Designing a minibinder for a Rhodococcus protein

How can a small protein grip a surface where acidic side chains and exposed backbone lie among a few hydrophobic groups? Covering polar atoms strips them of water, a cost that well-placed partners must repay. The surface here belongs to a pyridoxamine 5'-phosphate oxidase N-terminal domain-containing protein from Rhodococcus, and the binder has 94 residues.

The target sequence: MTITGTGLDTLLVDRPKEYCERVHHRLVTEQVVWFTTVNSRGVAAPNPVWFYWDGARIVVAHDNRAHRLAHLRRNSGIVLHFDCGSHGRDIVVMEGKAELATTPDIGPDAGYLEKYRRPIDEMFGGVESFLQSHRALTFIEPTRLRGW

The starting binder: MLSIEERKKLVEKQVEELKKEFEDVKVKELPDYVIVKFKHKGKEWAIVFNLARGYVLFGRKKKKKYHNVGSLDDITKIEIKDGKVKIIPLKLKR

A model of the two together, with the target as the first chain:
Amino acid sequence: MTITGTGLDTLLVDRPKEYCERVHHRLVTEQVVWFTTVNSRGVAAPNPVWFYWDGARIVVAHDNRAHRLAHLRRNSGIVLHFDCGSHGRDIVVMEGKAELATTPDIGPDAGYLEKYRRPIDEMFGGVESFLQSHRALTFIEPTRLRGW
Amino acid sequence: MLSIEERKKLVEKQVEELKKEFEDVKVKELPDYVIVKFKHKGKEWAIVFNLARGYVLFGRKKKKKYHNVGSLDDITKIEIKDGKVKIIPLKLKR
């Protein structure tokens, strides 16, 4: 059986290897990405967020009270972008749709928690406290990639 | 379930076989993926070996639509004929 798939891996097929390596490096090493939703007035609402790259999707755990959750229920279209390099170089911008988890009781997986272990301990007093306030997950499979 | 390193070794064997069969084989090795592009019968094709998730995609570059053709962990050989992919299963499975 053949199942049609899309994602970052297919978006990289025609990109230079050096650029693909920079995209991967940023996904693995960057601590914060700008996550832009569209609000009820049709206006872009960017917010800095923690994220985890699981090899196929970008995982974002949201504060339960975040206004962007309401944005996503109306319009799942989003843009992710990293800070550029010096003088506006090293640009990585991704478009996608944010899929809200249908069973949010699990929380983000071990990879996400290990990536942010130190700041979770420092800012929230530990994983249990963090999970209580961050039960909303979105999964983003990139559908377009822009930059150089 | 195989590790990324085990999957890389399997893919290296498949790439060697593809280079013997097809012309203009270009390989792009990334930490999570191995992307193989080649030309066959006037068309450009791509195979994506997803090392992190353990699947294989195949399709034409021009269409930018790739089909999951099987689990990477189950593959001993990939055959490509007439624009279709045939996966030769692992002998020791089960």
């Amino acid at each position: 059986m053949t199942i049609t798939g899309t994602g970052l891996d297919t978006l990289l097929v025609d990109r230079p290897k050096e650029y693909c390596e920079r995209v991967h490096h940023r996904l693995v090493t960057e601590q914060v990405v700008w996550f832009t939703t569209v609000n009820s007035r049709g206006v872009a609402a960017p917010n800095p967020v923690w994220f985890y790259w699981d090899g196929a999707r970008i995982v974002v755990a949201h504060d339960n009270r975040a206004h962007r959750l309401a944005h996503l229920r109306r319009n799942s279209g989003i843009v992710l972008h990293f800070d550029c390099g010096s003088h506006g170089r090293d640009i990585v911008v991704m478009e996608g749709k944010a899929e809200l988890a249908t069973t949010p009781d699990i929380g983000p997986d071990a990879g996400y928690l290990e990536k942010y272990r130190r700041p979770i301990d420092e800012m929230f007093g530990g994983v249990e406290s963090f999970l209580q306030s961050h039960r909303a997950l979105t999964f983003i499979e990139p559908t377009r990639l822009r930059g150089w | 379930m195989l590790s990324i390193e085990e999957r890389k070794k399997l893919v290296e064997k498949q790439v060697e076989e593809l280079k013997k069969e097809f012309e203009d084989v270009k390989v792009k090795e990334l930490p999570d993926y191995v992307i193989v592009k080649f030309k066959h019968k006037g068309k450009e094709w791509a195979i994506v070996f997803n090392l992190a998730r353990g699947y294989v995609l195949f399709g034409r570059k021009k269409k930018k639509k790739y089909h999951n053709v099987g689990s990477l962990d189950d593959i001993t050989k990939i055959e490509i004929k007439d624009g279709k992919v045939k996966i030769i299963p692992l002998k020791l499975k089960r």

Every structure and binding outcome below is a computed prediction, not a measurement. Each mutant is made from the current lead, the best design so far, and compared with it. Replacements are always in the binder.

Consider K28M/Y66N. On the binder's first strand, K28 hydrogen-bonds to the backbone of target L12, V13 and R15, while loop residue Y66 rests against target T10 and V13. Does the pair raise, lower or preserve predicted binding?

It lowers it, and the mutant cannot be placed reliably on the target. Methionine cannot donate lysine's hydrogen bonds and asparagine covers less surface than tyrosine, so either could be responsible.

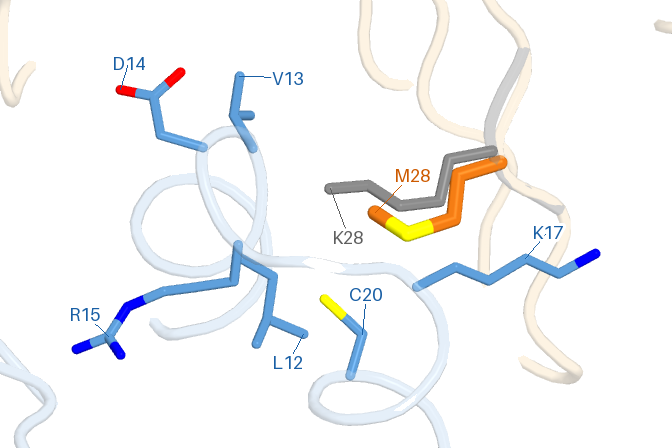
K28M is shown near target L12, V13 and R15, with the old side chain gray, the new one orange and target residues blue. Throughout, dashed lines are the polar contacts of just the one model drawn; the text goes by what most predictions agree on, which may be fewer bonds.

L57, on the binder's fourth strand, only grazes target D9 and T10. Does L57N affect predicted binding?

It doesn't appear to: predicted binding is about the same, and the starting design stays. N57 settles against target T10, suggesting that this spot tolerates a polar group without rewarding it.

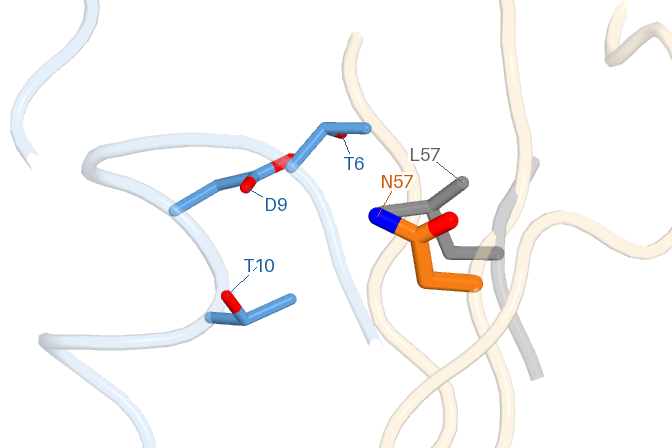
L57N is shown beside target T6, D9 and T10.

What is the modelled binding outcome of L30Y/Y66N? Binder L30, on the first strand, lies against target C20, and binder Y66 covers target T10 and V13.

Predicted binding is severely impaired, and no dependable arrangement of the complex emerges. A ring at position 30 may crowd the target helix, but Y66N, present in both weakened mutants, is also suspect.

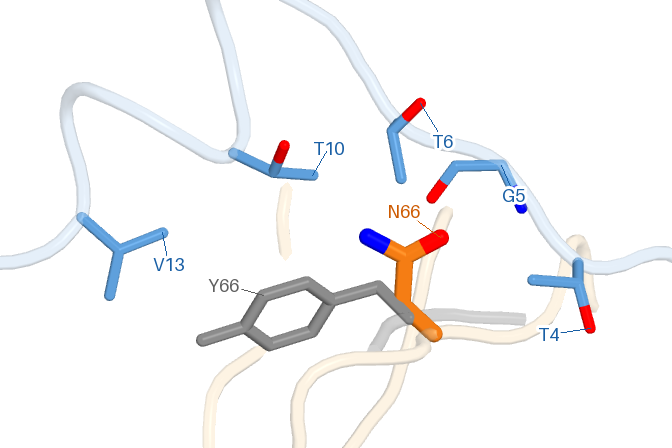
Y66N, laid onto the earlier design's pose, is shown near target T10 and V13.

Is Y33A/L90K deleterious to computed binding? Binder Y33, on the second strand, contacts target D9 and L12, whereas the binder's loop residue L90 has no lasting partner.

No, it is predicted to be advantageous, and this mutant becomes the current lead. A33 just brushes target D9, and K90 makes no steady contact. Binder N50 gains a hydrogen bond to the backbone of target G55, and binder R53 and Y55 reach target D54 and A56 respectively, though binder Y66 leaves target V13. Removing the ring may let the binder settle toward that target loop, but neither replacement is tested alone.

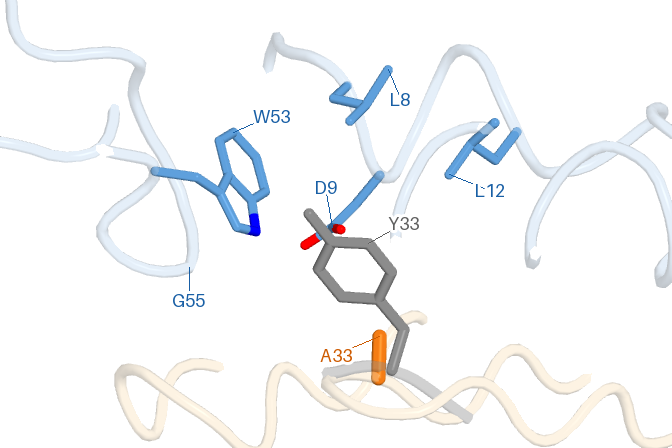
Y33A is shown among target D9, L12, W53 and G55.

How would you characterise the effect of R53N/G59L? The binder's loop residue R53 lies along target D54, G55 and A56, while its fourth-strand G59 makes no steady contact.

Very unfavourable: predicted binding suffers greatly, and the binder's placement becomes uncertain. Asparagine lacks arginine's reach and charge, while leucine adds bulk where there was none. Either might unsettle the fit.

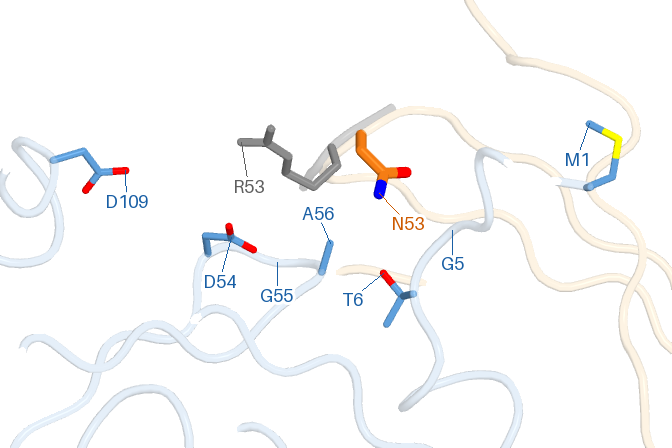
R53N is shown with target D54, G55 and A56.

Is P31E/Y55A predicted to bind less well than the current lead? In a binder loop, P31 touches target H24. On the fourth strand, Y55 contacts target I3 and A56 and hydrogen-bonds to target D9.

Yes, it is predicted to bind less well. Neither new residue keeps a steady contact. Small gains elsewhere apparently cannot make up for the two lost rings, whose separate contributions remain unknown.

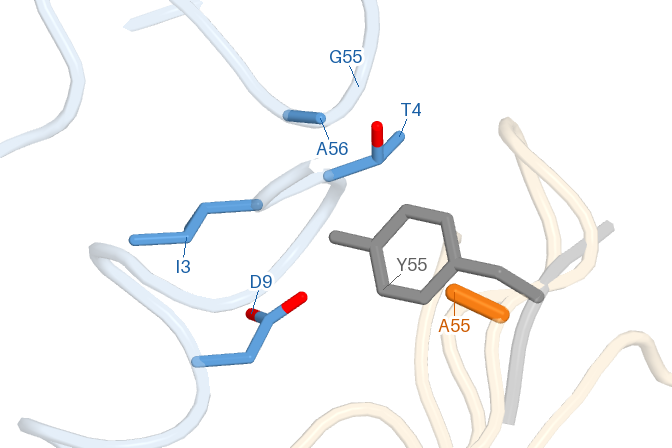
Y55A is shown near target I3, D9 and A56.

Consider E29N/K61E. Binder E29, on the first strand, skims target K17 and E21, while loop residue K61 touches target V13 and forms a salt bridge with target D14. Does predicted binding rise, fall or hold?

It falls sharply. N29 remains peripheral, but E61 puts a negative charge beside target D14. Although binder K64 takes up the salt bridge, binder K37 and Y55 lose hydrogen bonds. Repulsion is the likeliest cause, though it is not isolated.

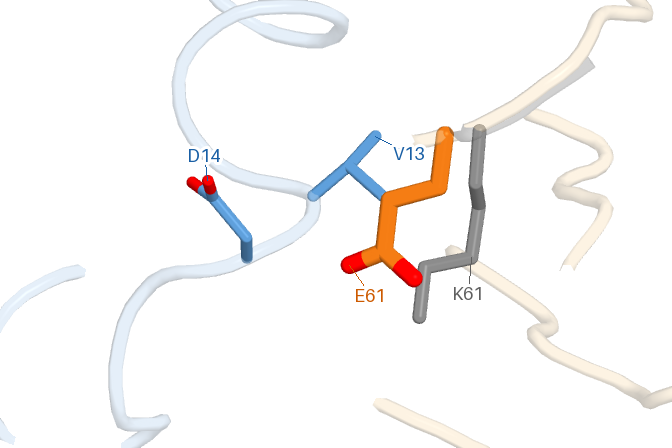
K61E is shown beside target V13 and D14.

Does K37W/N68Y affect modelled binding? On the binder's second strand, K37 lies against target V13 and hydrogen-bonds to its backbone. On the fifth, N68 scarcely reaches target I3.

It seems to: predicted binding weakens greatly, leaving no trustworthy bound structure. Tryptophan may be too bulky to approach the backbone as lysine does, though the new tyrosine could contribute.

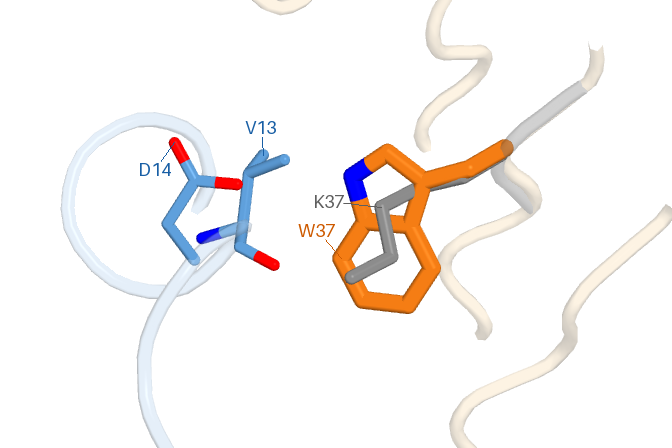
K37W, laid onto the earlier design's pose, is shown with target V13 and D14.

What binding outcome is predicted for P31H/K37H? Binder P31 rests on target H24, and binder K37 bonds to the backbone of target V13.

Modelled binding is heavily impaired. Yet H31 adds a hydrogen bond to target H24, and H37 keeps lysine's contacts, so the local contacts do not explain the result. Binder R53, Y55 and K61 each lose a contact, perhaps reflecting a shifted fit, and the loss of lysine's charge may also matter.

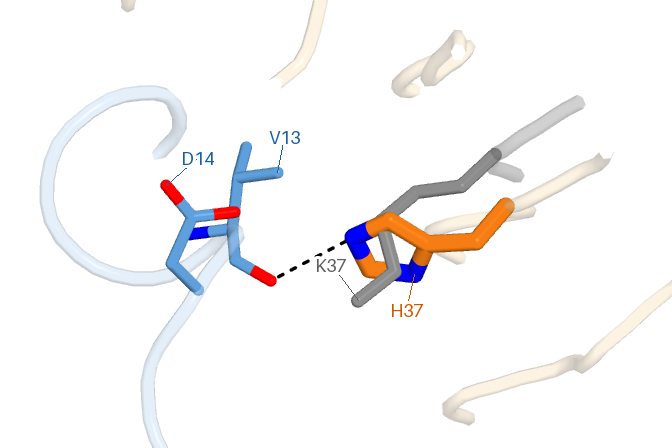
K37H is shown next to target V13 and D14.

Is R53T deleterious, given that the binder's arginine lies across target D54, G55 and A56?

Yes, it is predicted to be strongly deleterious. T53 hardly reaches target A56, and binder Y55 loses its hold on target D9 and A56, despite new contacts by other residues. This single replacement shows that position 53 matters in the model, probably because a long, positive side chain suits this acidic target loop.

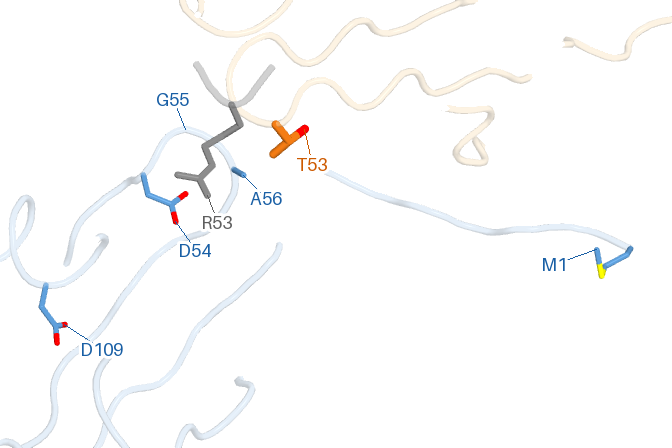
R53T is shown alongside target D54, G55 and A56.

How would you characterise the effect of I35M/Y66S? Binder I35, on the second strand, nestles against target L12 and V13, and binder Y66 now touches target T10.

Highly unfavourable: expected binding suffers badly, and the complex cannot be modelled with confidence. Flexible methionine may fit the hydrophobic patch less snugly, and serine gives up an aromatic surface. The two effects cannot be separated.

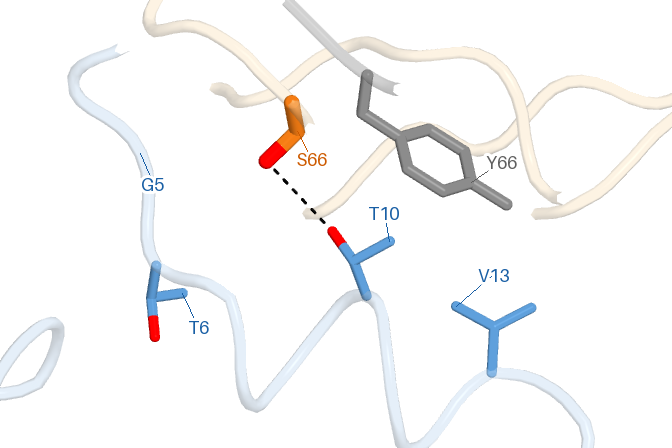
Y66S is shown near target T10 and V13.

Is K61R predicted to bind less well than the current lead, whose lysine touches target V13 and pairs with target D14?

No, it is predicted to bind better, and it becomes the current lead. R61 keeps both interactions, while binder R53 loses contact with target D54, so the contacts alone do not explain the gain. Arginine's broad, charged tip may engage the carboxylate with better geometry.

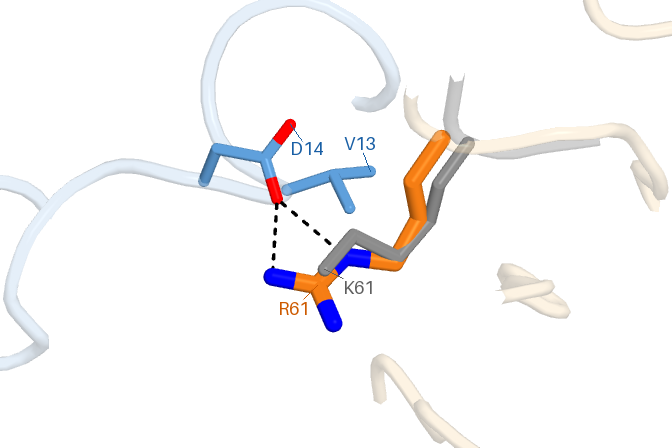
K61R is shown with target V13 and D14.

Consider R53L/N68R. Binder R53 now contacts target I3 and G55, and binder N68 grazes target T4. Does the pair raise, lower or preserve predicted binding?

It lowers it. L53 rests on target A56, and R68 only brushes target I3. Leucine offers some contact but probably cannot substitute for arginine's length and charge, though the share due to N68R is unknown.

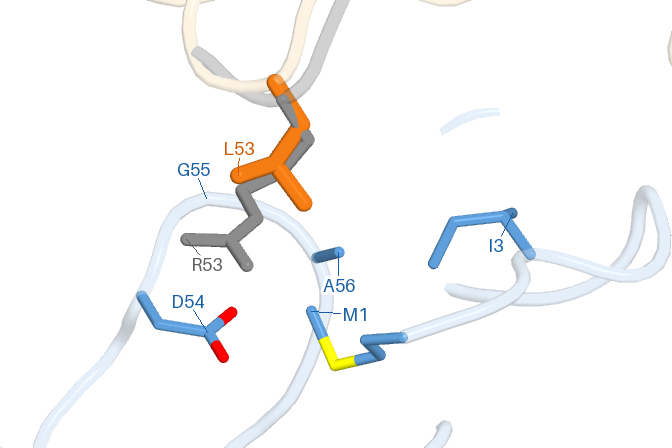
R53L is shown among target I3, G55 and A56.

Does A46L/R53V affect predicted binding? A46, on the binder's third strand, touches target V13, and binder R53 meets target I3 and G55.

It seems to: computed binding weakens greatly. L46 reaches target T10 as well as V13, while V53 retains only target G55. Binder P31, D32 and I35 lose interactions with target H24, W53 and L12 respectively. Leucine may wedge the surfaces apart, but valine resembles the poorly tolerated threonine in shape and might suffice to explain the loss.

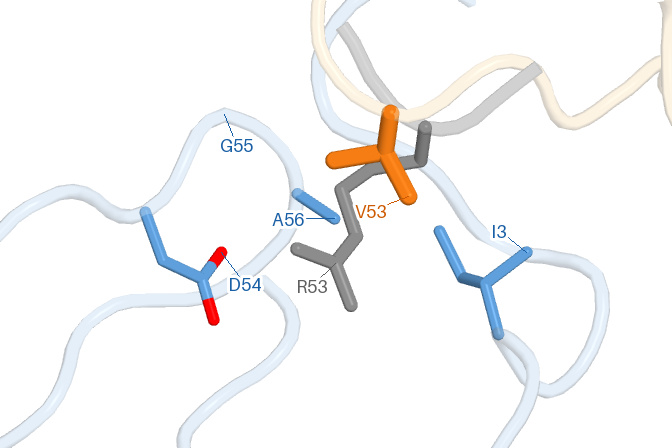
R53V is shown near target I3, D54 and G55.

What is the computed binding outcome of D32L/F58A? The binder's loop residue D32 hydrogen-bonds to target H24 and W53, and its fourth-strand F58 has no steady target contact.

Predicted binding improves, making this the current lead. L32 lies against target W53 and bonds to target H24 through its own backbone. Binder R53 gains a salt bridge with target D54, and binder L30 and L57 reach target E21 and T10, although binder N50 and Y55 lose their hydrogen bonds to target D9. Leucine plausibly covers the tryptophan without the cost of burying a charge, but F58A may help indirectly.

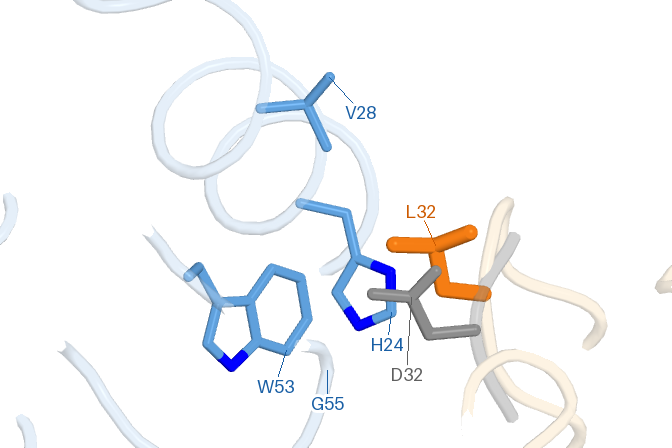
D32L is shown beside target H24, V28 and W53.

Is A52G/R53E deleterious? In the binder's loop, A52 lightly touches target G55, while R53 contacts that glycine and pairs with target D54.

Yes, severely so in the prediction. G52 has no lasting contact, and E53 brings a like charge close to target D54. Trading attraction for repulsion is the probable cause, and glycine may also loosen the loop.

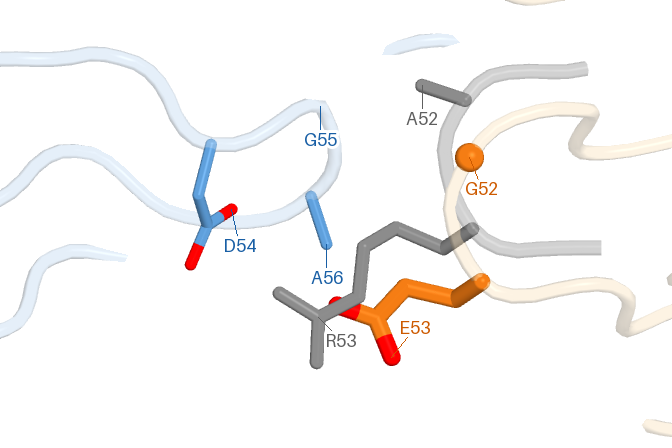
R53E and A52G are shown with target D54, G55 and A56.

How would you characterise the effect of H67T/N68T? On the binder's fifth strand, H67 has no steady partner and N68 skims target I3.

Neutral: predicted binding is essentially unaltered, and the current lead stays. T67 makes no steady contact either, while T68 hydrogen-bonds to the backbone of target I3. A bond at the rim may merely replace one to water.

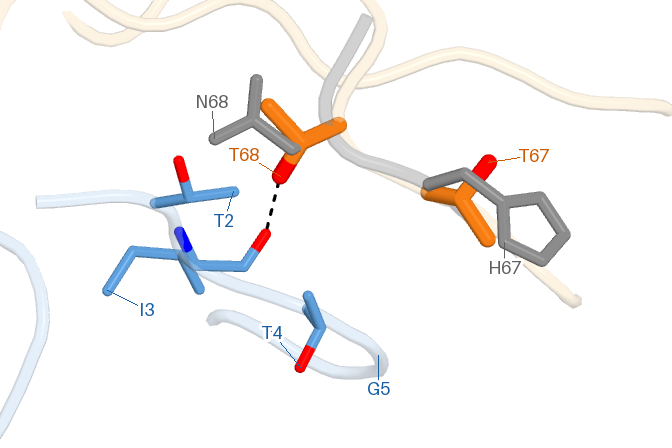
N68T and H67T are shown near target T2, I3 and T4.

The best design overall carries D32L/Y33A/F58A/K61R/L90K and is predicted to bind far better than the start, with a confidently modelled interface.

Its sequence: MLSIEERKKLVEKQVEELKKEFEDVKVKELPLAVIVKFKHKGKEWAIVFNLARGYVLAGRRKKKKYHNVGSLDDITKIEIKDGKVKIIPKKLKR

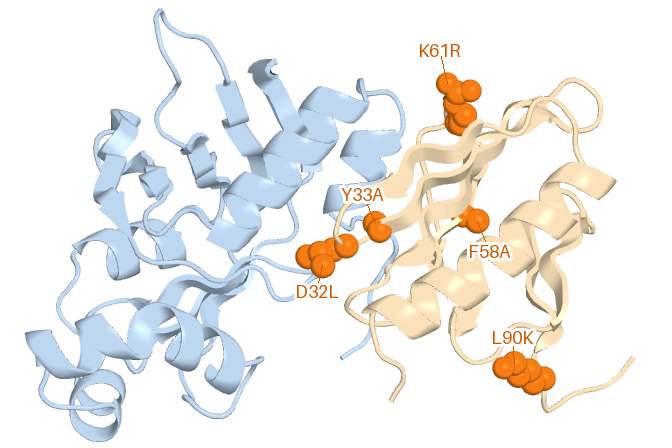
The whole final complex is shown with the target pale blue, the binder pale orange and side chains that differ from the start as orange spheres.

What, then, does this target want? The predictions favour long, positive side chains facing its acids, most clearly arginine at binder positions 53 and 61, opposite target D54 and D14. Paired replacements, which are weaker evidence, favour keeping binder K28 and K37 to bond with the backbone around target V13, and binder I35 to cover target L12 and V13. They likewise favour binder L30, P31 and L32 along target C20, H24 and W53, a small residue at binder position 33, and tyrosines at binder positions 55 and 66.

The predictions disfavour acidic residues opposite target D14 or D54 and shorter side chains at binder position 53. Less certainly, they warn against aromatic rings at binder positions 30 and 37 and extra bulk at 46. An added hydrogen bond does not by itself promise better predicted binding, and matching charge and shape appears to count for more.